The target is a DUF736 domain-containing protein from Alphaproteobacteria.

Target sequence: MATIGTFKKTGDEFKGSITTLSVQAKNVRLVPETNSSSDKAPSHRLYVGDAEIGAAWKNAGNGDKRPTYSVKLDDPSFTAPVHALLVERQDGDFDLIWTRPAKRRGR

Starting minibinder sequence: SPEQEVMNAAGNMVNNADKYAPMSRDKVLSIAEKEFKRKFLAAGGVLTPDDEEDMEELAEEIYDLIMRAAAMNQ

Predicted structure:
Amino acid sequence: MATIGTFKKTGDEFKGSITTLSVQAKNVRLVPETNSSSDKAPSHRLYVGDAEIGAAWKNAGNGDKRPTYSVKLDDPSFTAPVHALLVERQDGDFDLIWTRPAKRRGR
Amino acid sequence: SPEQEVMNAAGNMVNNADKYAPMSRDKVLSIAEKEFKRKFLAAGGVLTPDDEEDMEELAEEIYDLIMRAAAMNQ
């Protein structure tokens, strides 16, 4: 697993960057979803400029001090979606941590 | 998708780190692997040995994140 991005939370929005071999995106935003109609809908959508590049779901946690978000990055150029977790660091900023559900699936 | 449900389960465990931090490493890994498998199957996934190995590795990674998160609470 690897840290592929860092984000700062301002209000309900996250702003940051994502860096992998194939993705170097600055000014990535996680924008709160205002039209959510179900508990299964994402809590945020991810953008670079006007391009939607993914979604995030706030993970359940009663009385949690530090919420975690499950992030999916999906673009037509990807052979498979990229899955990651957005987790708080000790300094209050957030790490985007990439995990691979299928260990031997290449990119 | 089955993969997203596994990732949601992983994030839920990290989000509840204080619950798991007092448990032994082997106990937490067992709980995580069982929950990942359960979520994968419930979403219509078909388990292969490669999927089970990936879930074991994910459980190890999540344990590290759980310990990191719990330490921040101390």

All structures and binding effects described here are computed rather than measured.

The first mutant is G11V+N15E, in binder helix 1. G11 lies in light contact with target N59, T68, S70 and L85, while N15 hydrogen-bonds to the backbone of target N59, A60 and T68. Put simply, the pair is predicted to make the binder stick less tightly. The mutant cannot be placed on the target with confidence. Crowding by valine or loss of the asparagine's hydrogen bonds could be responsible, and the starting design remains the running best.

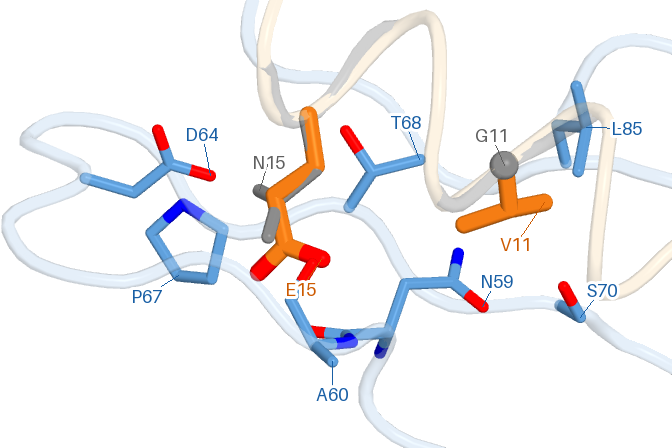
G11V+N15E laid onto the earlier design's pose, with old side chains gray, new ones orange and target residues, including N59, A60, T68 and S70, blue. Dashes in these pictures mark polar contacts in a single prediction; the description keeps to bonds found in a majority of the models.

Q4N shortens a helix 1 side chain that rests against target W57. The computed verdict is neutral for binding. The asparagine only grazes target W57, K72 and H83, while binder E61 gains contact with target T99. The glutamine's packing probably contributes little, and the substitution is not kept.

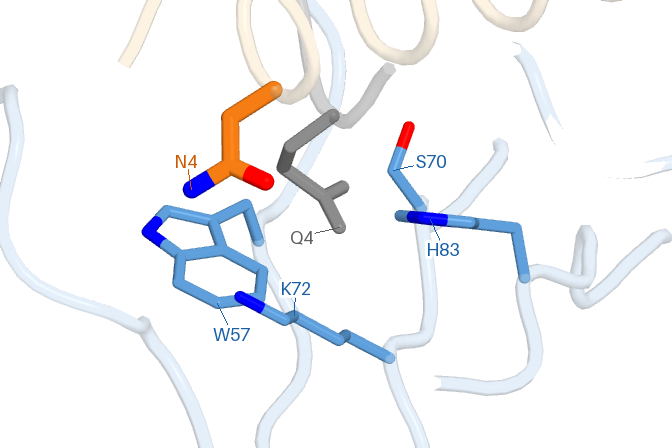
Q4N beside target W57, S70, K72 and H83.

Q4M+N8H changes the same glutamine together with binder N8, which hydrogen-bonds to target S70. Predicted binding improves relative to the running best, and both substitutions are carried forward. M4 lies against target W57, S70 and H83, while H8 meets W57 and hydrogen-bonds to N59 and S70. Binder V14 and N15 also gain contacts with target T68. Fuller cover of the tryptophan and added polar bonding may both help, but their shares cannot be separated.

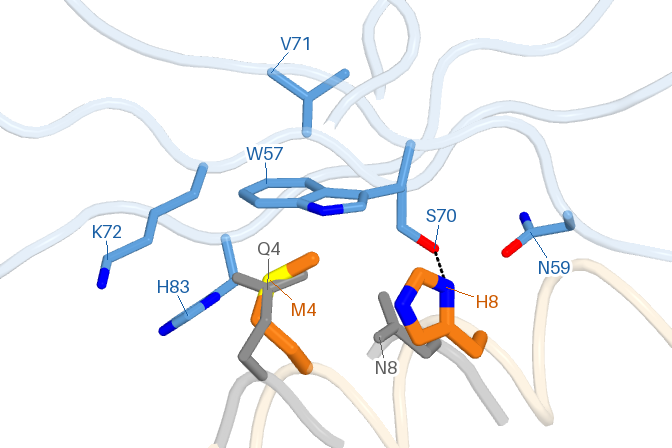
Q4M+N8H among target W57, N59, S70 and H83.

E61F replaces a helix 3 glutamate that touches target M1 and T99 and hydrogen-bonds to the M1 backbone. If tested, it is expected to come out level with the running best. The ring contacts target M1, I97 and T99, but the hydrogen bond disappears and binder L65 loses touch with M1. Gains and losses plausibly cancel, and E61 stays.

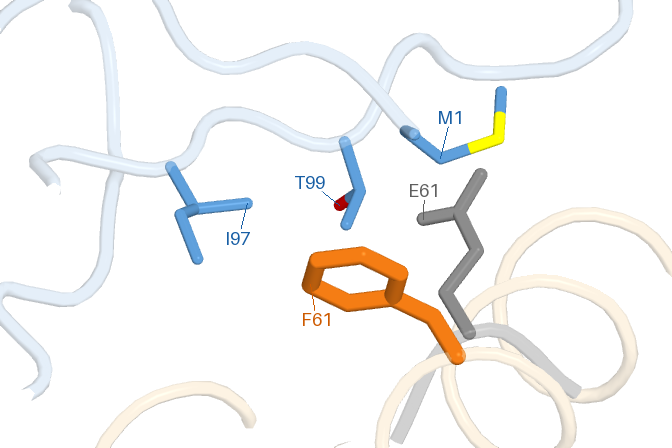
E61F beside target M1, I97 and T99.

In G11D+E53W, the glycine being replaced makes a backbone hydrogen bond to target T68, and the helix 3 glutamate rests on target A102. Put simply, the modelled binder holds the target far less tightly. No reliable binding geometry emerges, and neither substitution is kept. A second setback involving binder G11 suggests that there is little room for a side chain there, although the tryptophan may also contribute.

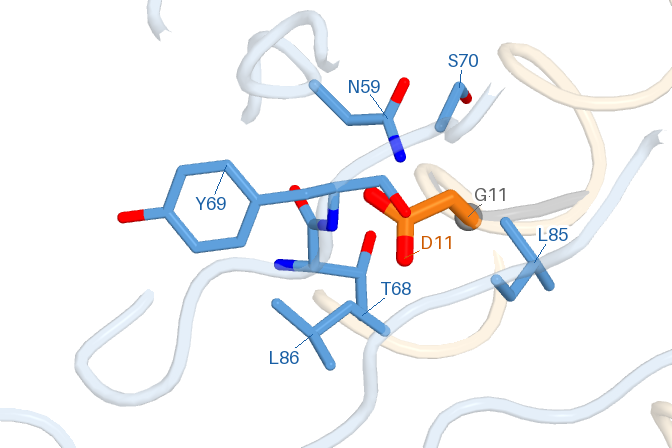
G11D laid onto the earlier design's pose, near target N59, T68, S70 and L85.

L65Y enlarges a helix 3 residue that contacts target M1 and I97. The predicted effect on binding is neutral. The tyrosine lies against target V87, D95 and I97 and hydrogen-bonds to D95. However, binder R68 loses its salt bridge to D95, and binder M7 its contact with target L85. The target aspartate appears simply to trade partners, and L65 is retained.

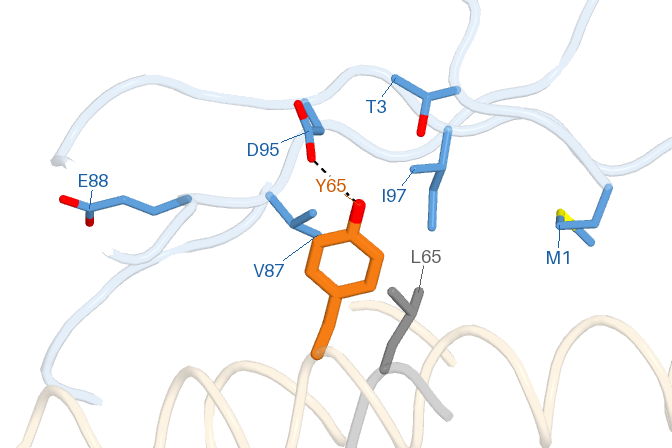
L65Y near target M1, V87, D95 and I97.

N12K removes a helix 1 asparagine that sits against target A60 and hydrogen-bonds to its backbone. The computed call is improved binding, making this mutant the running best. The lysine only brushes target N59, A60, G61 and T68, while binder M4 gains contact with target K72. These contacts do not readily explain the improvement.

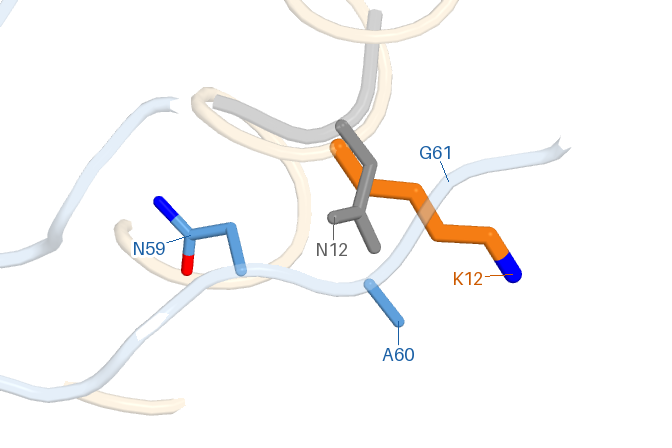
N12K beside target N59, A60 and G61.

N16D places a negative charge on helix 1 where the asparagine only just reaches target N62. In a test, it is expected to finish ahead of the running best. The aspartate hydrogen-bonds to the backbone of N62. A carboxylate is a strong acceptor for backbone NH groups and may help secure this target loop. D16 is carried forward.

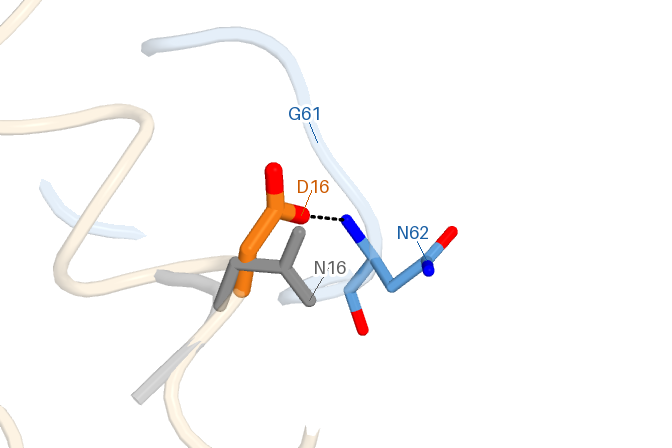
N16D beside target G61 and N62.

H8Y exchanges the binder histidine that touches target W57 and hydrogen-bonds to N59 and S70. In short, the substitution is predicted to loosen the binder's grip. Tyrosine still leans on W57 and S70 but makes neither hydrogen bond. The site seems to need the well-placed ring nitrogens of histidine as well as an aromatic surface, so H8 stays.

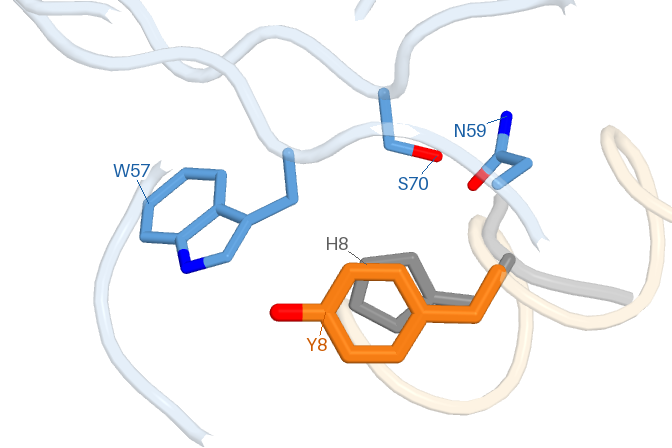
H8Y beside target W57, N59 and S70.

D50Q+R68Y alters two charged residues of helix 3. D50 forms a salt bridge with target R105, while R68 forms one with target D95 and hydrogen-bonds to the E88 backbone. The computed verdict is strongly destabilizing for binding. Q50 has no lasting target contact, and Y68 instead rests on target R89 and bonds to its backbone. Losing either charge pair could account for the drop, and the running best is unchanged.

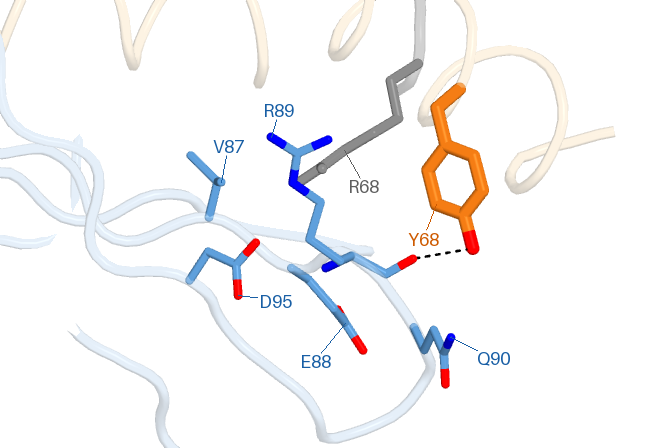
R68Y near target E88, R89, Q90 and D95.

M7Q+R68F changes the same arginine along with M7 of helix 1, which nestles against target H83, A84 and L85 and makes a backbone hydrogen bond to S70. Predicted binding is greatly weakened relative to the running best. The mutant has no dependable placement on the target and is set aside. Polar glutamine may suit the methionine's site poorly, but its effect cannot be distinguished from the loss of the arginine.

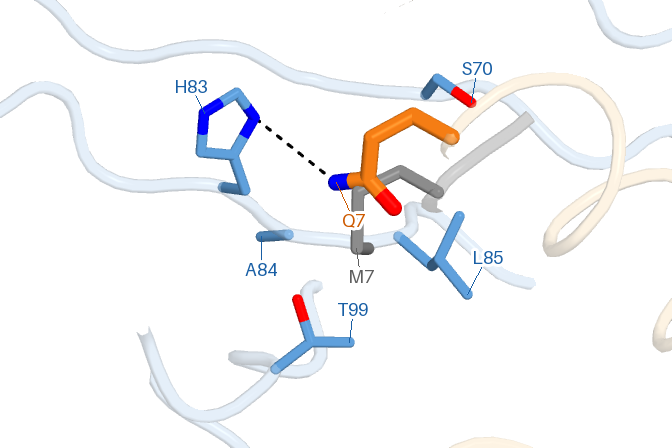
M7Q near target S70, H83, A84 and L85.

G11V+D50E replaces the glycine bonded to target T68 and lengthens the aspartate paired with target R105. If tested, it is expected to fall far behind the running best. Its bound arrangement is uncertain, and it is not kept. D50E preserves the charge, whereas valine adds branched bulk where helix 1 approaches the target closely. Crowding would fit the earlier mutants at position 11, though none changes it alone.

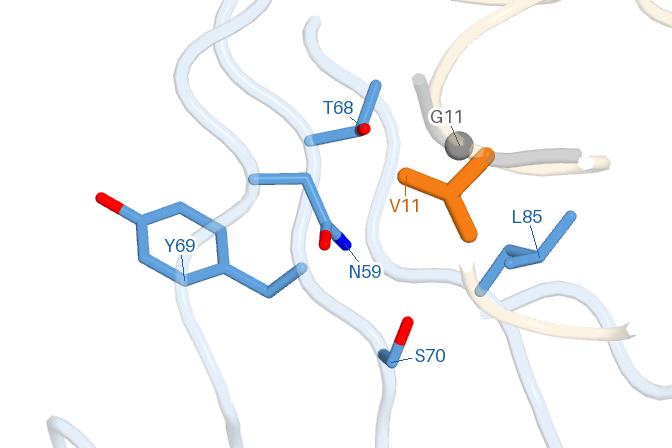
G11V near target N59, T68, S70 and L85.

D50E+R68F again changes the binder's salt-bridge partners for target R105 and D95. Put simply, the pair is predicted to make the binder stick much less tightly. E50 still touches R105 but forms no salt bridge, and F68 only skims target E88 and R89. Keeping an acidic side chain apparently does not guarantee the geometry for pairing. Either loss may matter, and both substitutions are dropped.

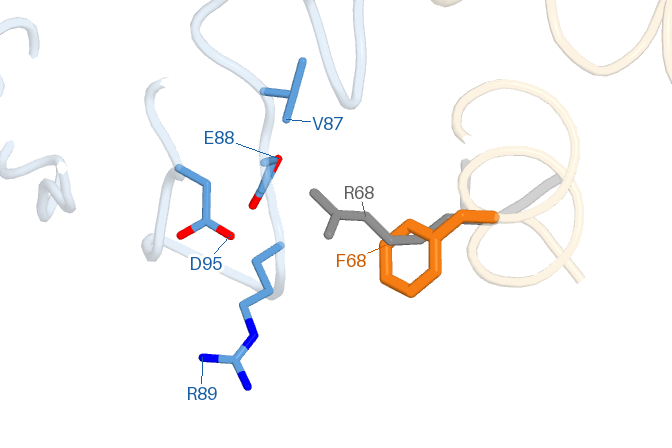
R68F, from the double mutant, near target V87, E88, R89 and D95.

R68F alone isolates the arginine that links to target D95 and the E88 backbone. The modelled effect on binding is strongly destabilizing. Phenylalanine settles against target R89, and binder M4 gains contact with target V71, but both of the arginine's polar links are gone. An uncharged ring probably cannot replace them, which also fits the mutant containing R68Y. R68 stays, and since its replacement suffices for a large loss, the earlier pairs involving it say little about binder positions 7 and 50.

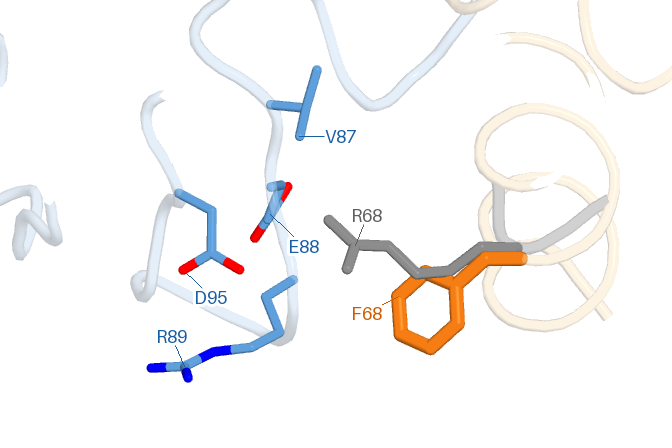
R68F alone, near target V87, E88, R89 and D95.

M4E puts a charge in place of the methionine lying across target W57, K72 and H83. The computed call is weakened binding relative to the running best. The glutamate keeps contact with K72 and H83 and forms a salt bridge with K72, but it leaves W57. That charge pair seems not to repay the lost nonpolar packing on the tryptophan, and M4 is retained.

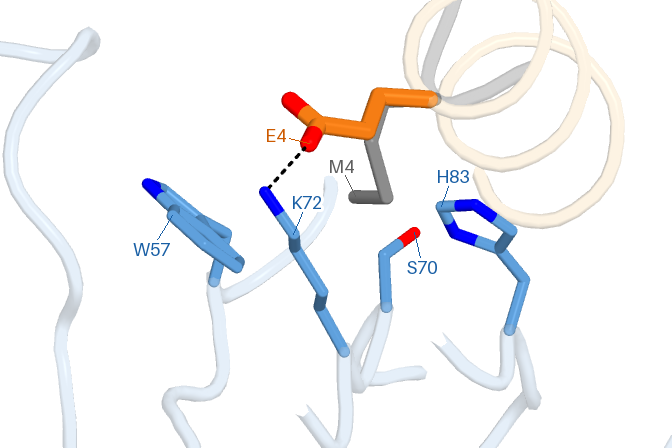
M4E beside target W57, S70, K72 and H83.

M7H+K12G replaces the methionine seated on target H83, A84 and L85 and the lysine that now rests on target A60. In a test, it is expected to trail the running best by a wide margin. No trustworthy complex is obtained, and neither substitution is kept. Histidine may fit poorly where flexible methionine sits, and glycine may destabilize helix 1.

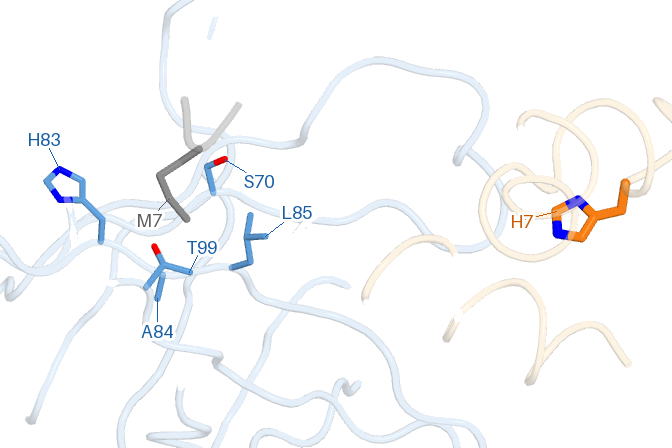
M7H laid onto the earlier design's pose, near target S70, H83, A84 and L85.

E61M+I62V changes neighbors in helix 3. In the running best, E61 makes only glancing contact with target M1, as I62 does with target L85. Put simply, the pair is predicted to make the binder stick more tightly, and it becomes the running best. M61 spreads across target M1, L85, I97 and T99, while V62 has no persistent target contact. Binder D50 and D54 gain contacts with target A102, and binder E53 forms a salt bridge with target R105. Flexible methionine may fill this largely nonpolar patch better than phenylalanine does, although neither substitution is examined alone.

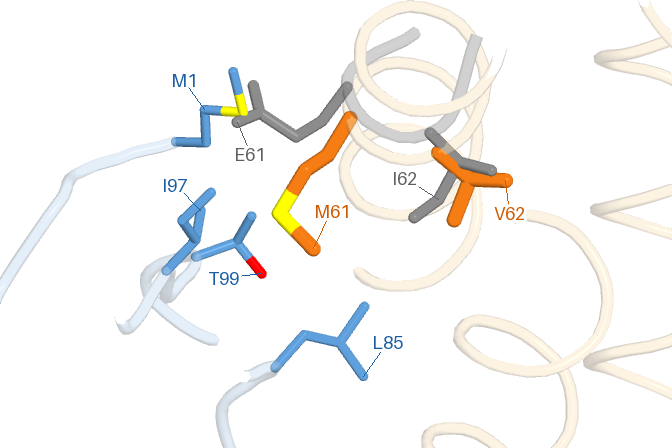
E61M+I62V beside target M1, L85, I97 and T99.

The best design overall carries Q4M+N8H+N12K+N16D+E61M+I62V. It ranks far above the starting design in predicted binding, and its interface is modelled with confidence.

Final sequence: SPEMEVMHAAGKMVNDADKYAPMSRDKVLSIAEKEFKRKFLAAGGVLTPDDEEDMEELAEMVYDLIMRAAAMNQ

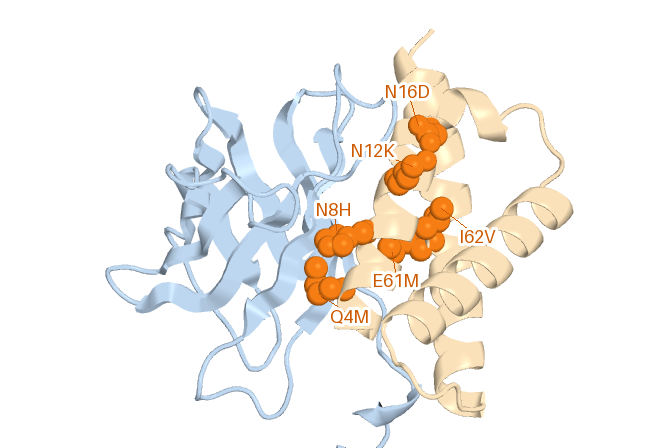
The final complex, with the target pale blue, the binder pale orange and the side chains that differ from the start as orange spheres.

Against this target, the predictions favor a binder that combines nonpolar packing with precise polar contacts along helices 1 and 3. On helix 1, they favor methionine at position 4 against target W57, methionine at 7 against target H83, A84 and L85, and histidine at 8 bonding to target N59 and S70. Binder N15 and D16 supply hydrogen bonds to the backbone of the target loop running from N59 to T68. Lysine is preferred to asparagine at 12, for unclear reasons. On helix 3, the clearest preference is arginine at 68, facing target D95. Methionine at 61, accompanied by valine at 62, suits the patch around target I97, position 65 accepts leucine or tyrosine, and the acidic residues at 50, 53 and 54 meet the target's basic C-terminal region.

The predictions disfavor aromatic rings at binder position 68, glutamate at 4 and tyrosine at 8. They also support keeping binder G11 free of a side chain and leaving M7 and N15 intact, although that evidence comes only from double mutants.